The binder, an antibody Fv, covered a stretch of β-strands and the neighbouring histidine-bearing loops on a CopC domain-containing protein from Paludibacterium. All structures and effects described here came from a structural model, and though plausible, none was verified by measurement.

Target: MPRVPLRQLFGAILLLIAHQTVWAHAHPATMVPAANAAVAAPHEVQMRFTEQLEPALSSIEVSDAQGKKVAGSPSAVDSAAPDTMRRPLPTLATGRYTVKWVAVAKDGHRTHGSYTFNVQ

Starting design: VH: EVQLLQSGAELVRPGALVKLSCKASGFTDDNFETHWVKQRPEQGLEWFGWIPLRSGKAIYDPKFQGKASITADTSSNTAYLQLSSLTSEDTAVYYCAGFVVSDDSTFYWGQGTSVTVSS VL: DVLMTQTPLSLPVSLGDQASISCRSSQSFVDGNGPDGLEWYLQKPGQSPKLLIYKASNRASGVPDRFSGSGSGTDFTLKISRVEAEDLGVYYCFQSRTIYGTFGGGTKLEIK

Predicted starting complex, target first:
């Protein structure tokens, strides 16, 4: 009576899964305004990521050149496009602005970063 | 400079409840996170939960769920750690650590709060 | 859960020795983010942990250049080129790449 050791079959499946598993982390794919761009005053910061985001753990903040938080509504993950996060902006004065972001992917991986843009 | 100031030492009885505070200053954005770390006498550091200031929704290590309650008050930039049903296993120094998104994205540590559970 | 396994648990040295501390992660840091979220701390008796190294290899402000971090993937190393008395204490690696942060078990650097 032929028998296949369940432990060896299970081990082979786990090895294949681990070998092919890519730990997904959310990276910025697009930024509007783009990093280091010089633009007319935008009405929002939009970021699309490489992964879908956890809304409660992901965020975008914007600060002016003095490090003061730009007022306005908190960022939100777009429910129709869950890889995309938007931060509404008030009318911005001319100057340099820093975007700071935290992205948590649906699988629990966490990334963060910052970039700047300039308003002319 | 980012600074975290924790509440004073606690001496409490088994079964009691204690609420510790961690007041943050020197930062300007809502991406700030407060993390809580436990260290029992002569033991290692044990991370057990955090709260992003923005959402106010805490995340816990499952083995601390039910023991710890983490909350935040954004108007005062203060995070709170409530420990319930205290036992001798809860005797520890409790640190808060603040995470600030920057080029060097690092944690800033409070001075720790000693909690002693004594029968 | 990401496990961080630190070795050795105790590292007796003489002053002036080189010291090497290893940290192994149960999950790989090899992806588009590199070693982000890998840190080394020193805790001296009665003090809060102090950051030494972030992103596996970057020295924090004010940290002497005798401290160096290296590694990628699952294997990370902290080296001290010449141990001084102020370096004694417990060293921890830490990962923050997931919503559940994890410390290594610690390595006590102490005099022989």
């Amino acid at each position: 009576m032929p028998r296949v050791p369940l432990r060896q079959l299970f081990g082979a499946i786990l090895l294949l899964i681990a070998h092919q598993t890519v730990w997904a982390h959310a990276h910025p794919a697009t930024m509007v305004p783009a990093a280091n761009a010089a633009v007319a005053a935008p009405h929002e910061v939009q970021m699309r990521f490489t992964e879908q985001l956890e809304p409660a753990l992901s965020s975008i903040e914007v600060s002016d050149a003095q490090g003061k938080k730009v007022a306005g509504s908190p960022s939100a993950v777009d429910s129709a496009a869950p890889d995309t996060m938007r931060r509404p902006l008030p009318t911005l004065a001319t100057g340099r602005y820093t975007v700071k972001w935290v992205a948590v992917a649906k699988d629990g991986h966490r990334t963060h970063g910052s970039y700047t843009f300039n308003v002319q | 400079e980012v600074q975290l100031l924790q509440s004073g030492a606690e001496l409490v009885r088994p079964g009691a409840l204690v609420k510790l505070s961690c007041k943050a200053s020197g930062f300007t954005d809502d991406n700030f996170e407060t993390h809580w770390v436990k260290q029992r006498p002569e033991q290692g550091l044990e991370w057990f939960g955090w709260i992003p200031l923005r959402s106010g929704k805490a995340i816990y290590d499952p083995k601390f769920q039910g023991k710890a309650s983490i909350t935040a008050d954004t108007s005062s930039n203060t995070a709170y750690l409530q420990l319930s049903s205290l036992t001798s296993e809860d005797t520890a120094v409790y640190y808060c650590a603040g995470f600030v998104v920057s080029d060097d994205s690092t944690f800033y540590w409070g001075q720790g709060t000693s909690v002693t559970v004594s029968s | 859960d990401v496990l961080m396994t630190q070795t050795p648990l105790s590292l007796p040295v003489s002053l002036g020795d080189q010291a090497s501390i290893s940290c192994r992660s149960s999950q790989s840091f090899v992806d588009g983010n590199g070693p982000d979220g890998l840190e080394w701390y020193l805790q001296k008796p009665g003090q809060s942990p102090k950051l030494l190294i972030y992103k596996a290899s970057n020295r924090a402000s004010g940290v002497p250049d005798r401290f160096s971090g290296s590694g990628s993937g699952t294997d990370f190393t902290l080296k001290i080129s010449r141990v001084e008395a102020e370096d004694l204490g417990v060293y921890y690696c830490f990962q923050s790449r997931t919503i559940y942060g994890t410390f290594g078990g610690g390595t006590k650097l102490e005099i022989k």

Residues are numbered sequentially along each chain. Heavy and light mark the binder's residues, and all others belong to the target. Each mutant was compared with the template, the best design up to that point.

## Mutant 1: light CDR-L1

Light Ser28→Tyr enlarged a residue that had no steady contact with the target. Predicted affinity hardly moved, and the template stayed. The ring only grazed His19, Thr21, Val22 and Trp23, probably too loosely to matter.

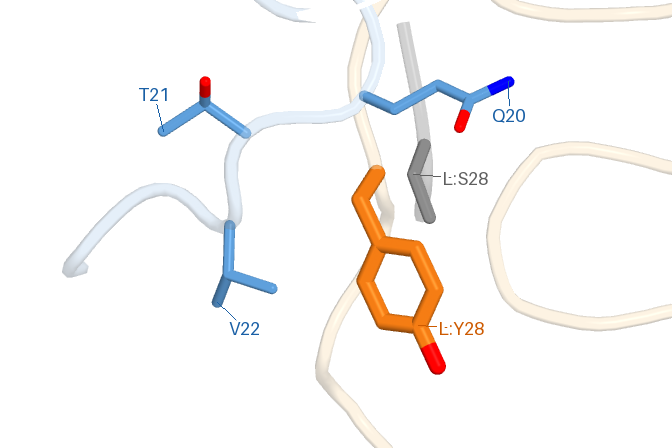
Light Ser28→Tyr beside Gln20, Thr21 and Val22, with the old side chain gray, the new one orange and target residues blue. Dashes in these pictures mark polar contacts in a single prediction; the text counts only contacts that most of the models share.

## Mutant 2: light CDR-L1

Light Asn33→His replaced an amide that lay against His27 and hydrogen-bonded to it. With predicted affinity unchanged, serving no better than the template, the mutant was set aside. Histidine kept the packing without the bond, suggesting that this bond was dispensable.

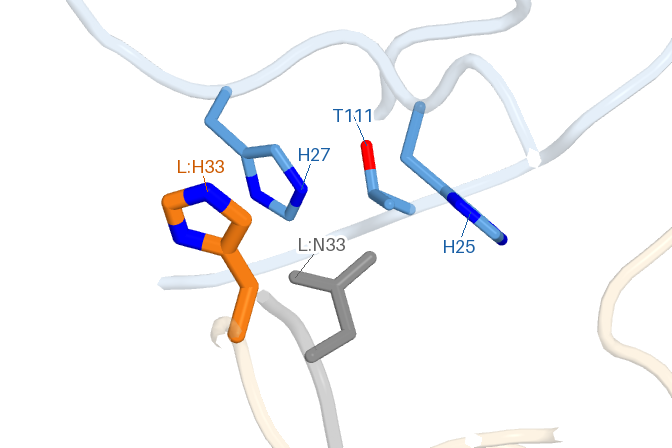
Light Asn33→His with His25, His27 and Thr111.

## Mutant 3: light CDR-L1

Light Asp31→Asn removed the charge from a residue that touched His25 and hydrogen-bonded to it. Predicted affinity rose, and this became the template. Asparagine merely brushed His25, so the contacts did not explain the gain. A neutral amide may cost less to draw out of water than a carboxylate.

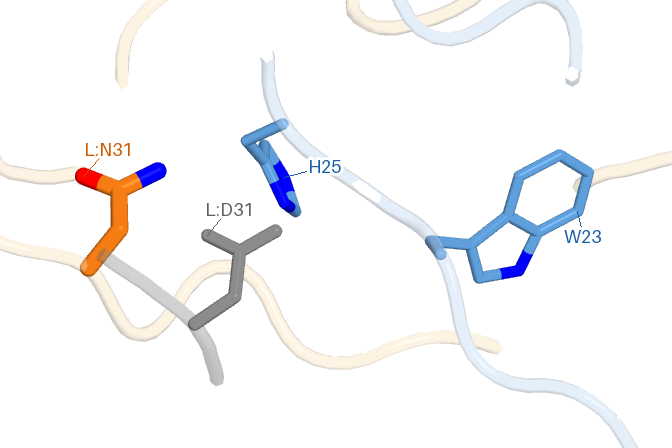
Light Asp31→Asn with Trp23 and His25.

## Mutant 4: light CDR-L1

Light Asn31→Leu turned that slight contact with His25 into a hydrophobic one. Predicted affinity fell, so asparagine remained. Leucine did pack against His25, but heavy Thr28 lost a hydrogen bond to the Gly67 backbone, and heavy Asp29 neared the similarly charged Glu61. Position 31 seemed best suited to a polar, uncharged residue.

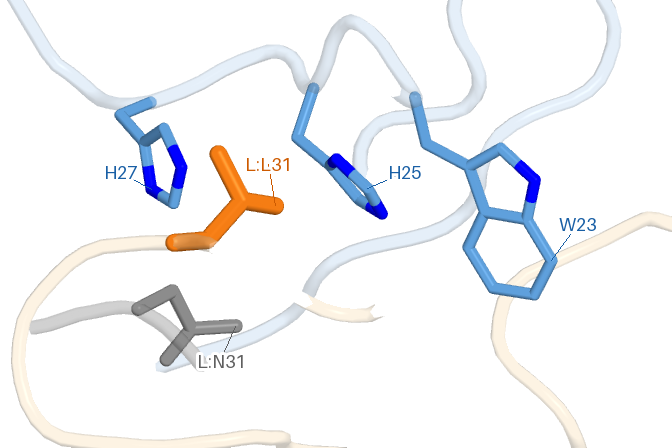
Light Asn31→Leu with Trp23, His25 and His27.

## Mutant 5: light CDR-L3

Light Ser96→Arg lengthened a residue at the fringe of Arg110. Predicted affinity fell sharply, and the mutation was dropped. The model could not place the binder reliably, perhaps because a bulky cation crowded and repelled Arg110.

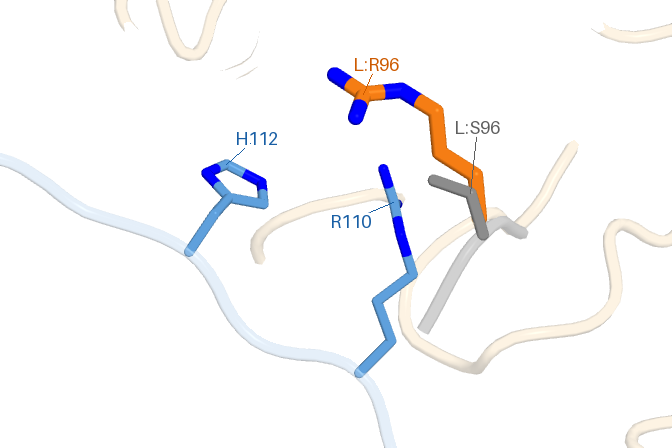
Light Ser96→Arg, overlaid on the template's pose, with Arg110 and His112.

## Mutant 6: heavy CDR-H1

Heavy Asp30→Trp replaced an acid that formed a salt bridge with Lys69 while lying against another acid, Glu61. A large fall in predicted affinity left the template in place. Tryptophan skimmed Glu61 and gave up the bridge, while heavy Arg54 lost its bond to the Ser58 backbone and approached the positive Lys69. The bridge was probably worth more than relief from Glu61.

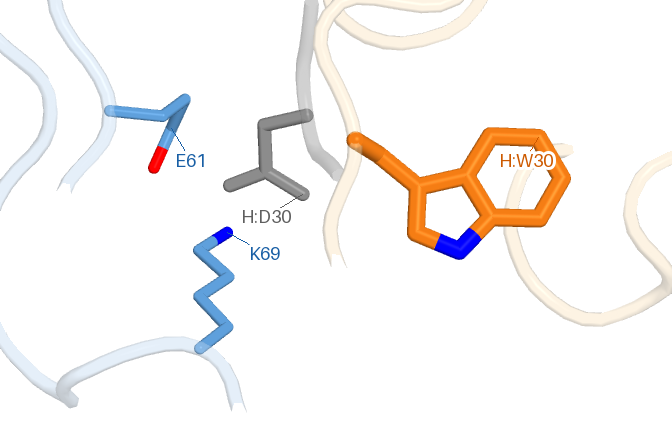
Heavy Asp30→Trp with Glu61 and Lys69.

## Mutant 7: heavy CDR-H2 and light CDR-L3

Heavy Ser55→Ala was paired with light Arg97→Asn. The serine had hydrogen-bonded to the Ala56 backbone, and the arginine to His25 and, backbone to backbone, to Arg110. Predicted affinity fell, and neither was kept. Of those bonds only the one to Arg110 survived, and heavy Arg54 also released Ser58. The lost bonds may explain the fall, but the mutations could not be judged separately.

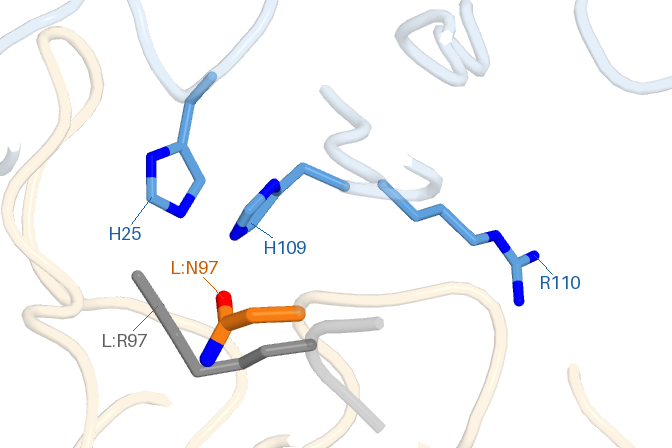
Light Arg97→Asn with His25, His109 and Arg110.

## Mutant 8: heavy CDR-H2

Heavy Arg54→Phe changed a residue that hydrogen-bonded to the Ser58 backbone. Predicted affinity fell steeply, so arginine stayed. No dependable binding arrangement emerged. A phenyl ring cannot donate such a bond and probably suited this polar edge poorly.

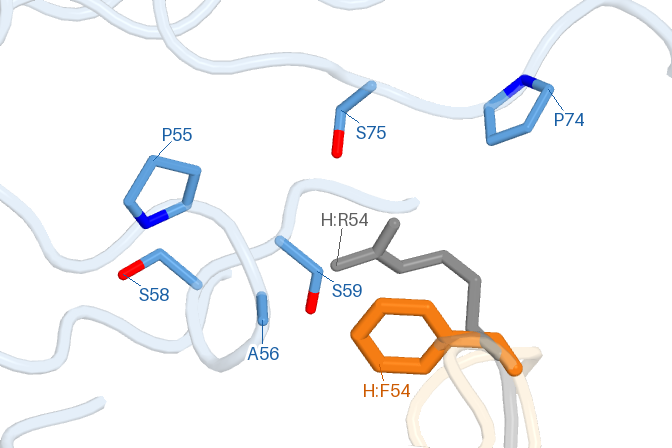
Heavy Arg54→Phe with Pro55, Ala56, Ser58, Ser59, Pro74 and Ser75.

## Mutant 9: heavy CDR-H2

Heavy Pro52→Leu altered a residue in faint contact with Ala56 and Leu57. Predicted affinity rose, making this the new template. Leucine touched them just as faintly, but the binder shifted. Heavy Val101 settled against Val102 and Arg110, and light Gln27 hydrogen-bonded to His109, although heavy Asp29 lost its salt bridge to Lys100. Removing proline's constraint may have let the binder seat better.

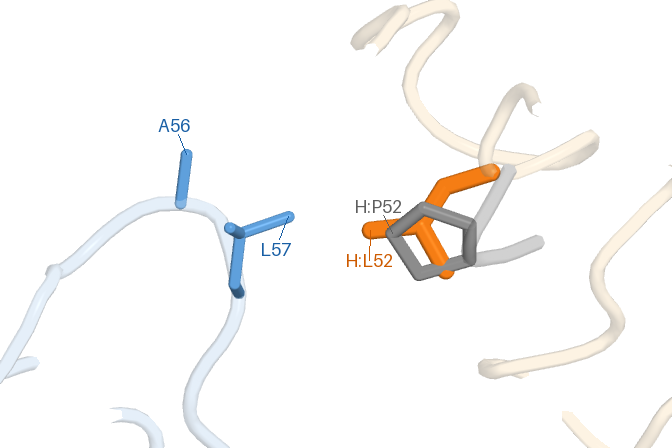
Heavy Pro52→Leu with Ala56 and Leu57.

## Mutant 10: heavy CDR-H1 and light CDR-L1

Heavy Phe32→Tyr came with light Gly32→Thr. The phenylalanine had no lasting target contact, while the glycine skirted His25, His27 and Thr111. The pair lowered predicted affinity and was discarded. Tyrosine found no partner, threonine grazed only His25, and light Asn33 lost its hold on Thr111 and the His112 backbone. This hinted at a disturbed light-chain loop, without isolating either mutation.

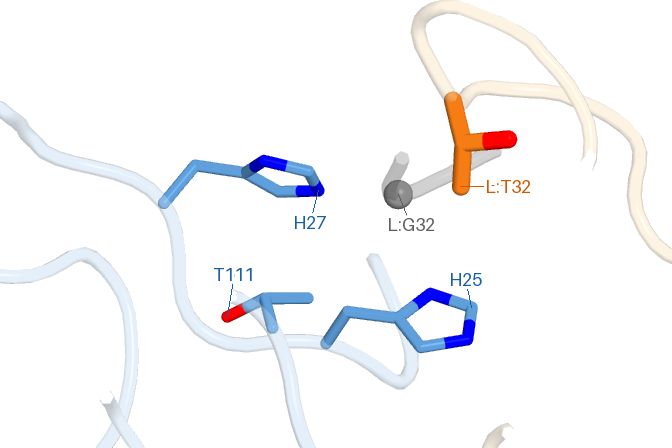
Light Gly32→Thr with His25, His27 and Thr111.

## Mutant 11: light CDR-L3

Light Arg97→Ile changed a residue whose contact in this template was its backbone bond with Arg110. Predicted affinity held level, and arginine was retained. Isoleucine made the same bond, as expected for an interaction that needs no particular side chain.

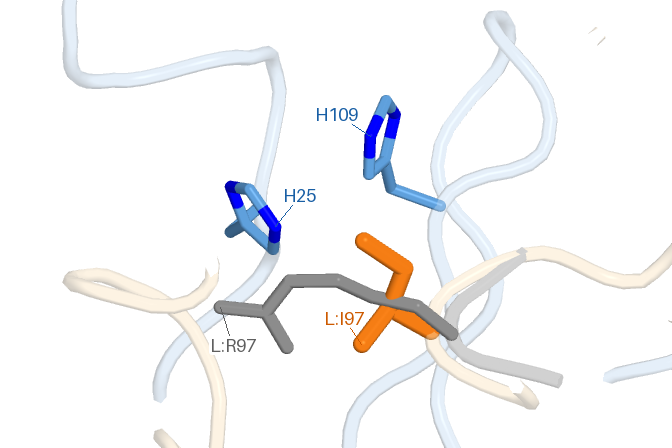
Light Arg97→Ile with His25 and His109.

## Mutant 12: heavy CDR-H3 and light CDR-L1

Heavy Phe99→Arg, at a residue lightly touching Arg110, was combined with light Gly32→Thr, beside His25, His27 and Thr111. Predicted affinity fell a long way, and both were rejected. The binder's placement became uncertain. Repulsion between the new arginine and Arg110 was plausible, though the threonine could have contributed.

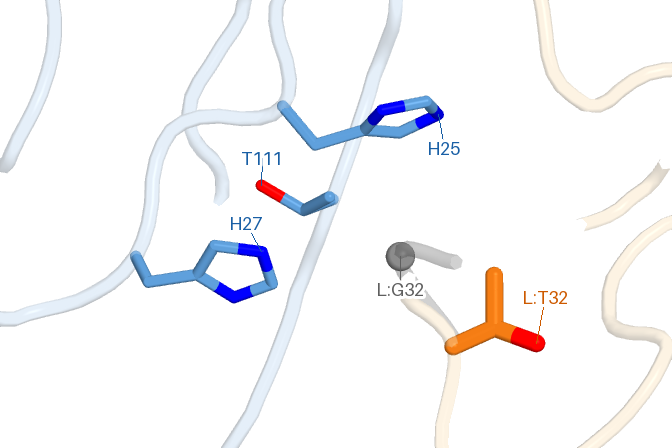
Light Gly32→Thr, overlaid on the template's pose, with His25, His27 and Thr111.

## Mutant 13: light CDR-L1

Light Gly32→Thr was now made alone, at the same spot near His25, His27 and Thr111. Glycine stayed, because predicted affinity fell. Threonine made no steady contact, light Gln27 lost its bond to His109, and light Asn33 left His112. The loop probably needed glycine's small size or flexibility. This mutation could account for mutant 10, while the deeper fall of mutant 12 implicated heavy Arg99 too.

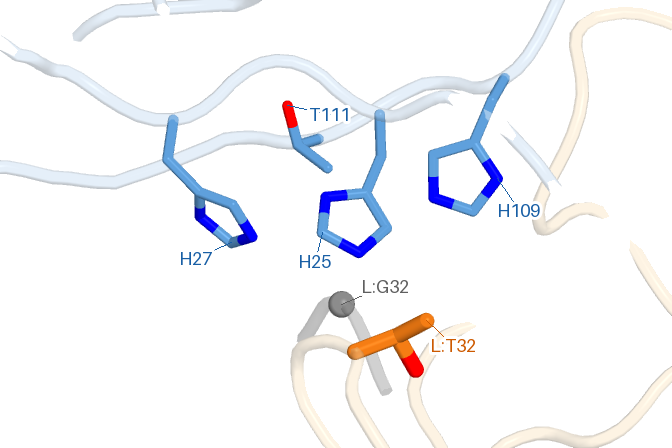
Light Gly32→Thr with His25, His27, His109 and Thr111.

## Mutant 14: heavy CDR-H2 and CDR-H3

Heavy Ile59→Tyr and heavy Phe99→Ile changed residues that rested on Leu57 and brushed Arg110, respectively. Predicted affinity fell heavily, and the template stood. The model found no trustworthy arrangement. Tyrosine may have crowded Leu57, or Arg110 may have needed an aromatic neighbour, but the pairing left this open.

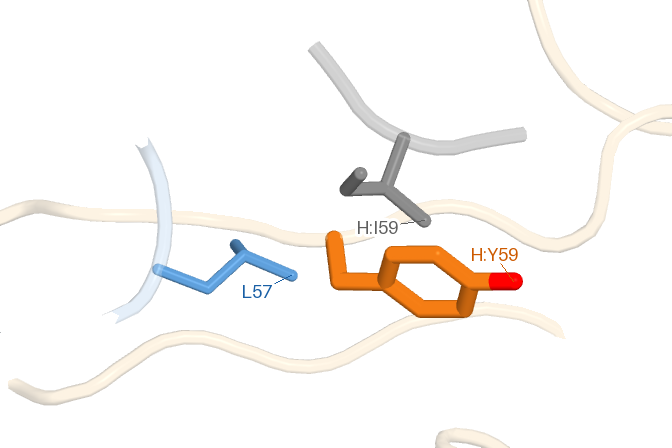
Heavy Ile59→Tyr with Leu57.

## Mutant 15: heavy CDR-H1 and CDR-H3

Heavy Asp29→Thr and heavy Ser102→Phe replaced residues in marginal contact with Lys69 and His112, respectively. Predicted affinity rose, and both entered the template. Threonine hydrogen-bonded to Glu61, which an acid would tend to repel, and phenylalanine lay across Lys100, Trp101 and Val102, probably burying nonpolar strand surface. Heavy Asp30 and heavy Asn31 also gained hydrogen bonds, to Glu61 and Ser59 respectively. Either mutation, or both, could have supplied the gain.

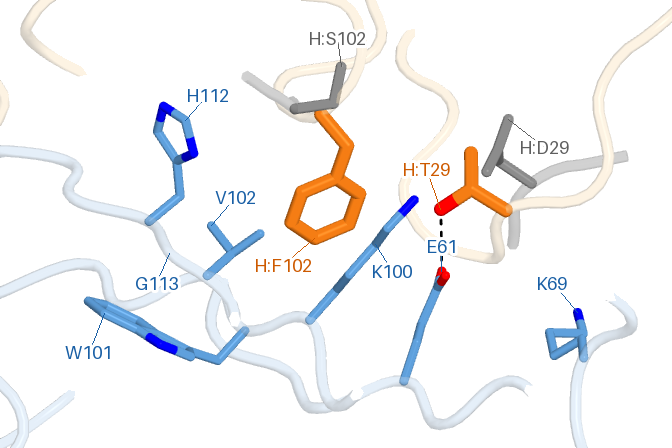
Heavy Ser102→Phe and heavy Asp29→Thr with Glu61, Lys69, Lys100, Trp101, Val102, His112 and Gly113.

## Mutant 16: light CDR-L3

Light Arg97→Ile was repeated in a template where the arginine bonded to His25 as well as the Arg110 backbone. Predicted affinity was essentially the same, so the template was kept. The backbone bond persisted, and the lost His25 bond was either minor or offset as light Asn31 reached His27 and light Asn33 met His112.

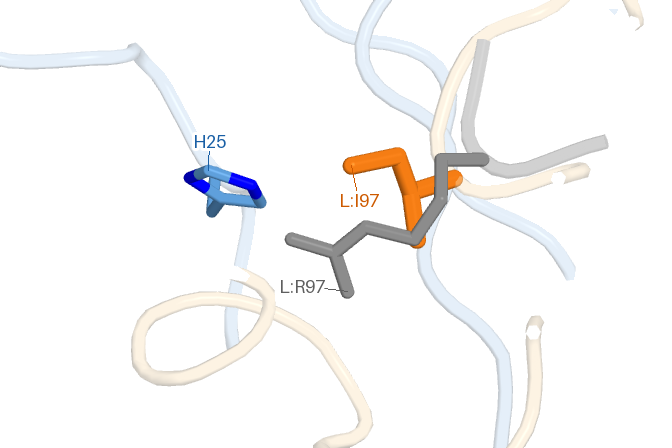
Light Arg97→Ile with His25.

## What the predictions favor

Mutant 15 was the best design overall, carrying light Asp31→Asn and heavy Pro52→Leu, Asp29→Thr and Ser102→Phe. Its predicted affinity was far above that of the start, and its interface was modelled with confidence.

Final design: VH: EVQLLQSGAELVRPGALVKLSCKASGFTTDNFETHWVKQRPEQGLEWFGWILLRSGKAIYDPKFQGKASITADTSSNTAYLQLSSLTSEDTAVYYCAGFVVFDDSTFYWGQGTSVTVSS VL: DVLMTQTPLSLPVSLGDQASISCRSSQSFVNGNGPDGLEWYLQKPGQSPKLLIYKASNRASGVPDRFSGSGSGTDFTLKISRVEAEDLGVYYCFQSRTIYGTFGGGTKLEIK

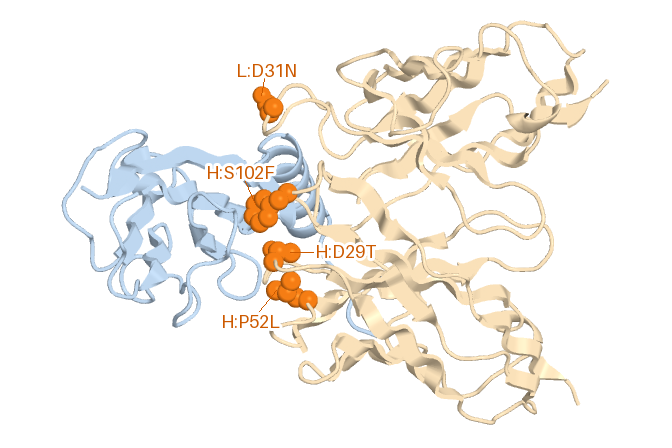
The final complex, with the target pale blue, the binder pale orange and side chains that differ from the start as orange spheres.

The predictions favored nonpolar cover for Leu57 and the central strands. Heavy Trp50, heavy Ile59 and light Ile99 gathered on Leu57, heavy Phe102 covered Lys100 to Val102, and heavy Val101 met His112. Arg110 was flanked by an acid and an aromatic ring, heavy Glu33 and Phe99. Light 97 and 99 bonded backbone to backbone with Arg110 and Gly108, and position 97 accepted arginine or isoleucine.

At the edges, the favored design offered neutral hydrogen-bonding groups to Glu61, through heavy Thr29 and Asn31, and an acid to Lys69, through heavy Asp30. It also had leucine at heavy 52, and a neutral amide and a glycine at light 31 and 32 near His25. The predictions argued against new positive charge near Arg110, aromatic replacements for heavy Asp30 or Arg54, and a branched side chain at light 32.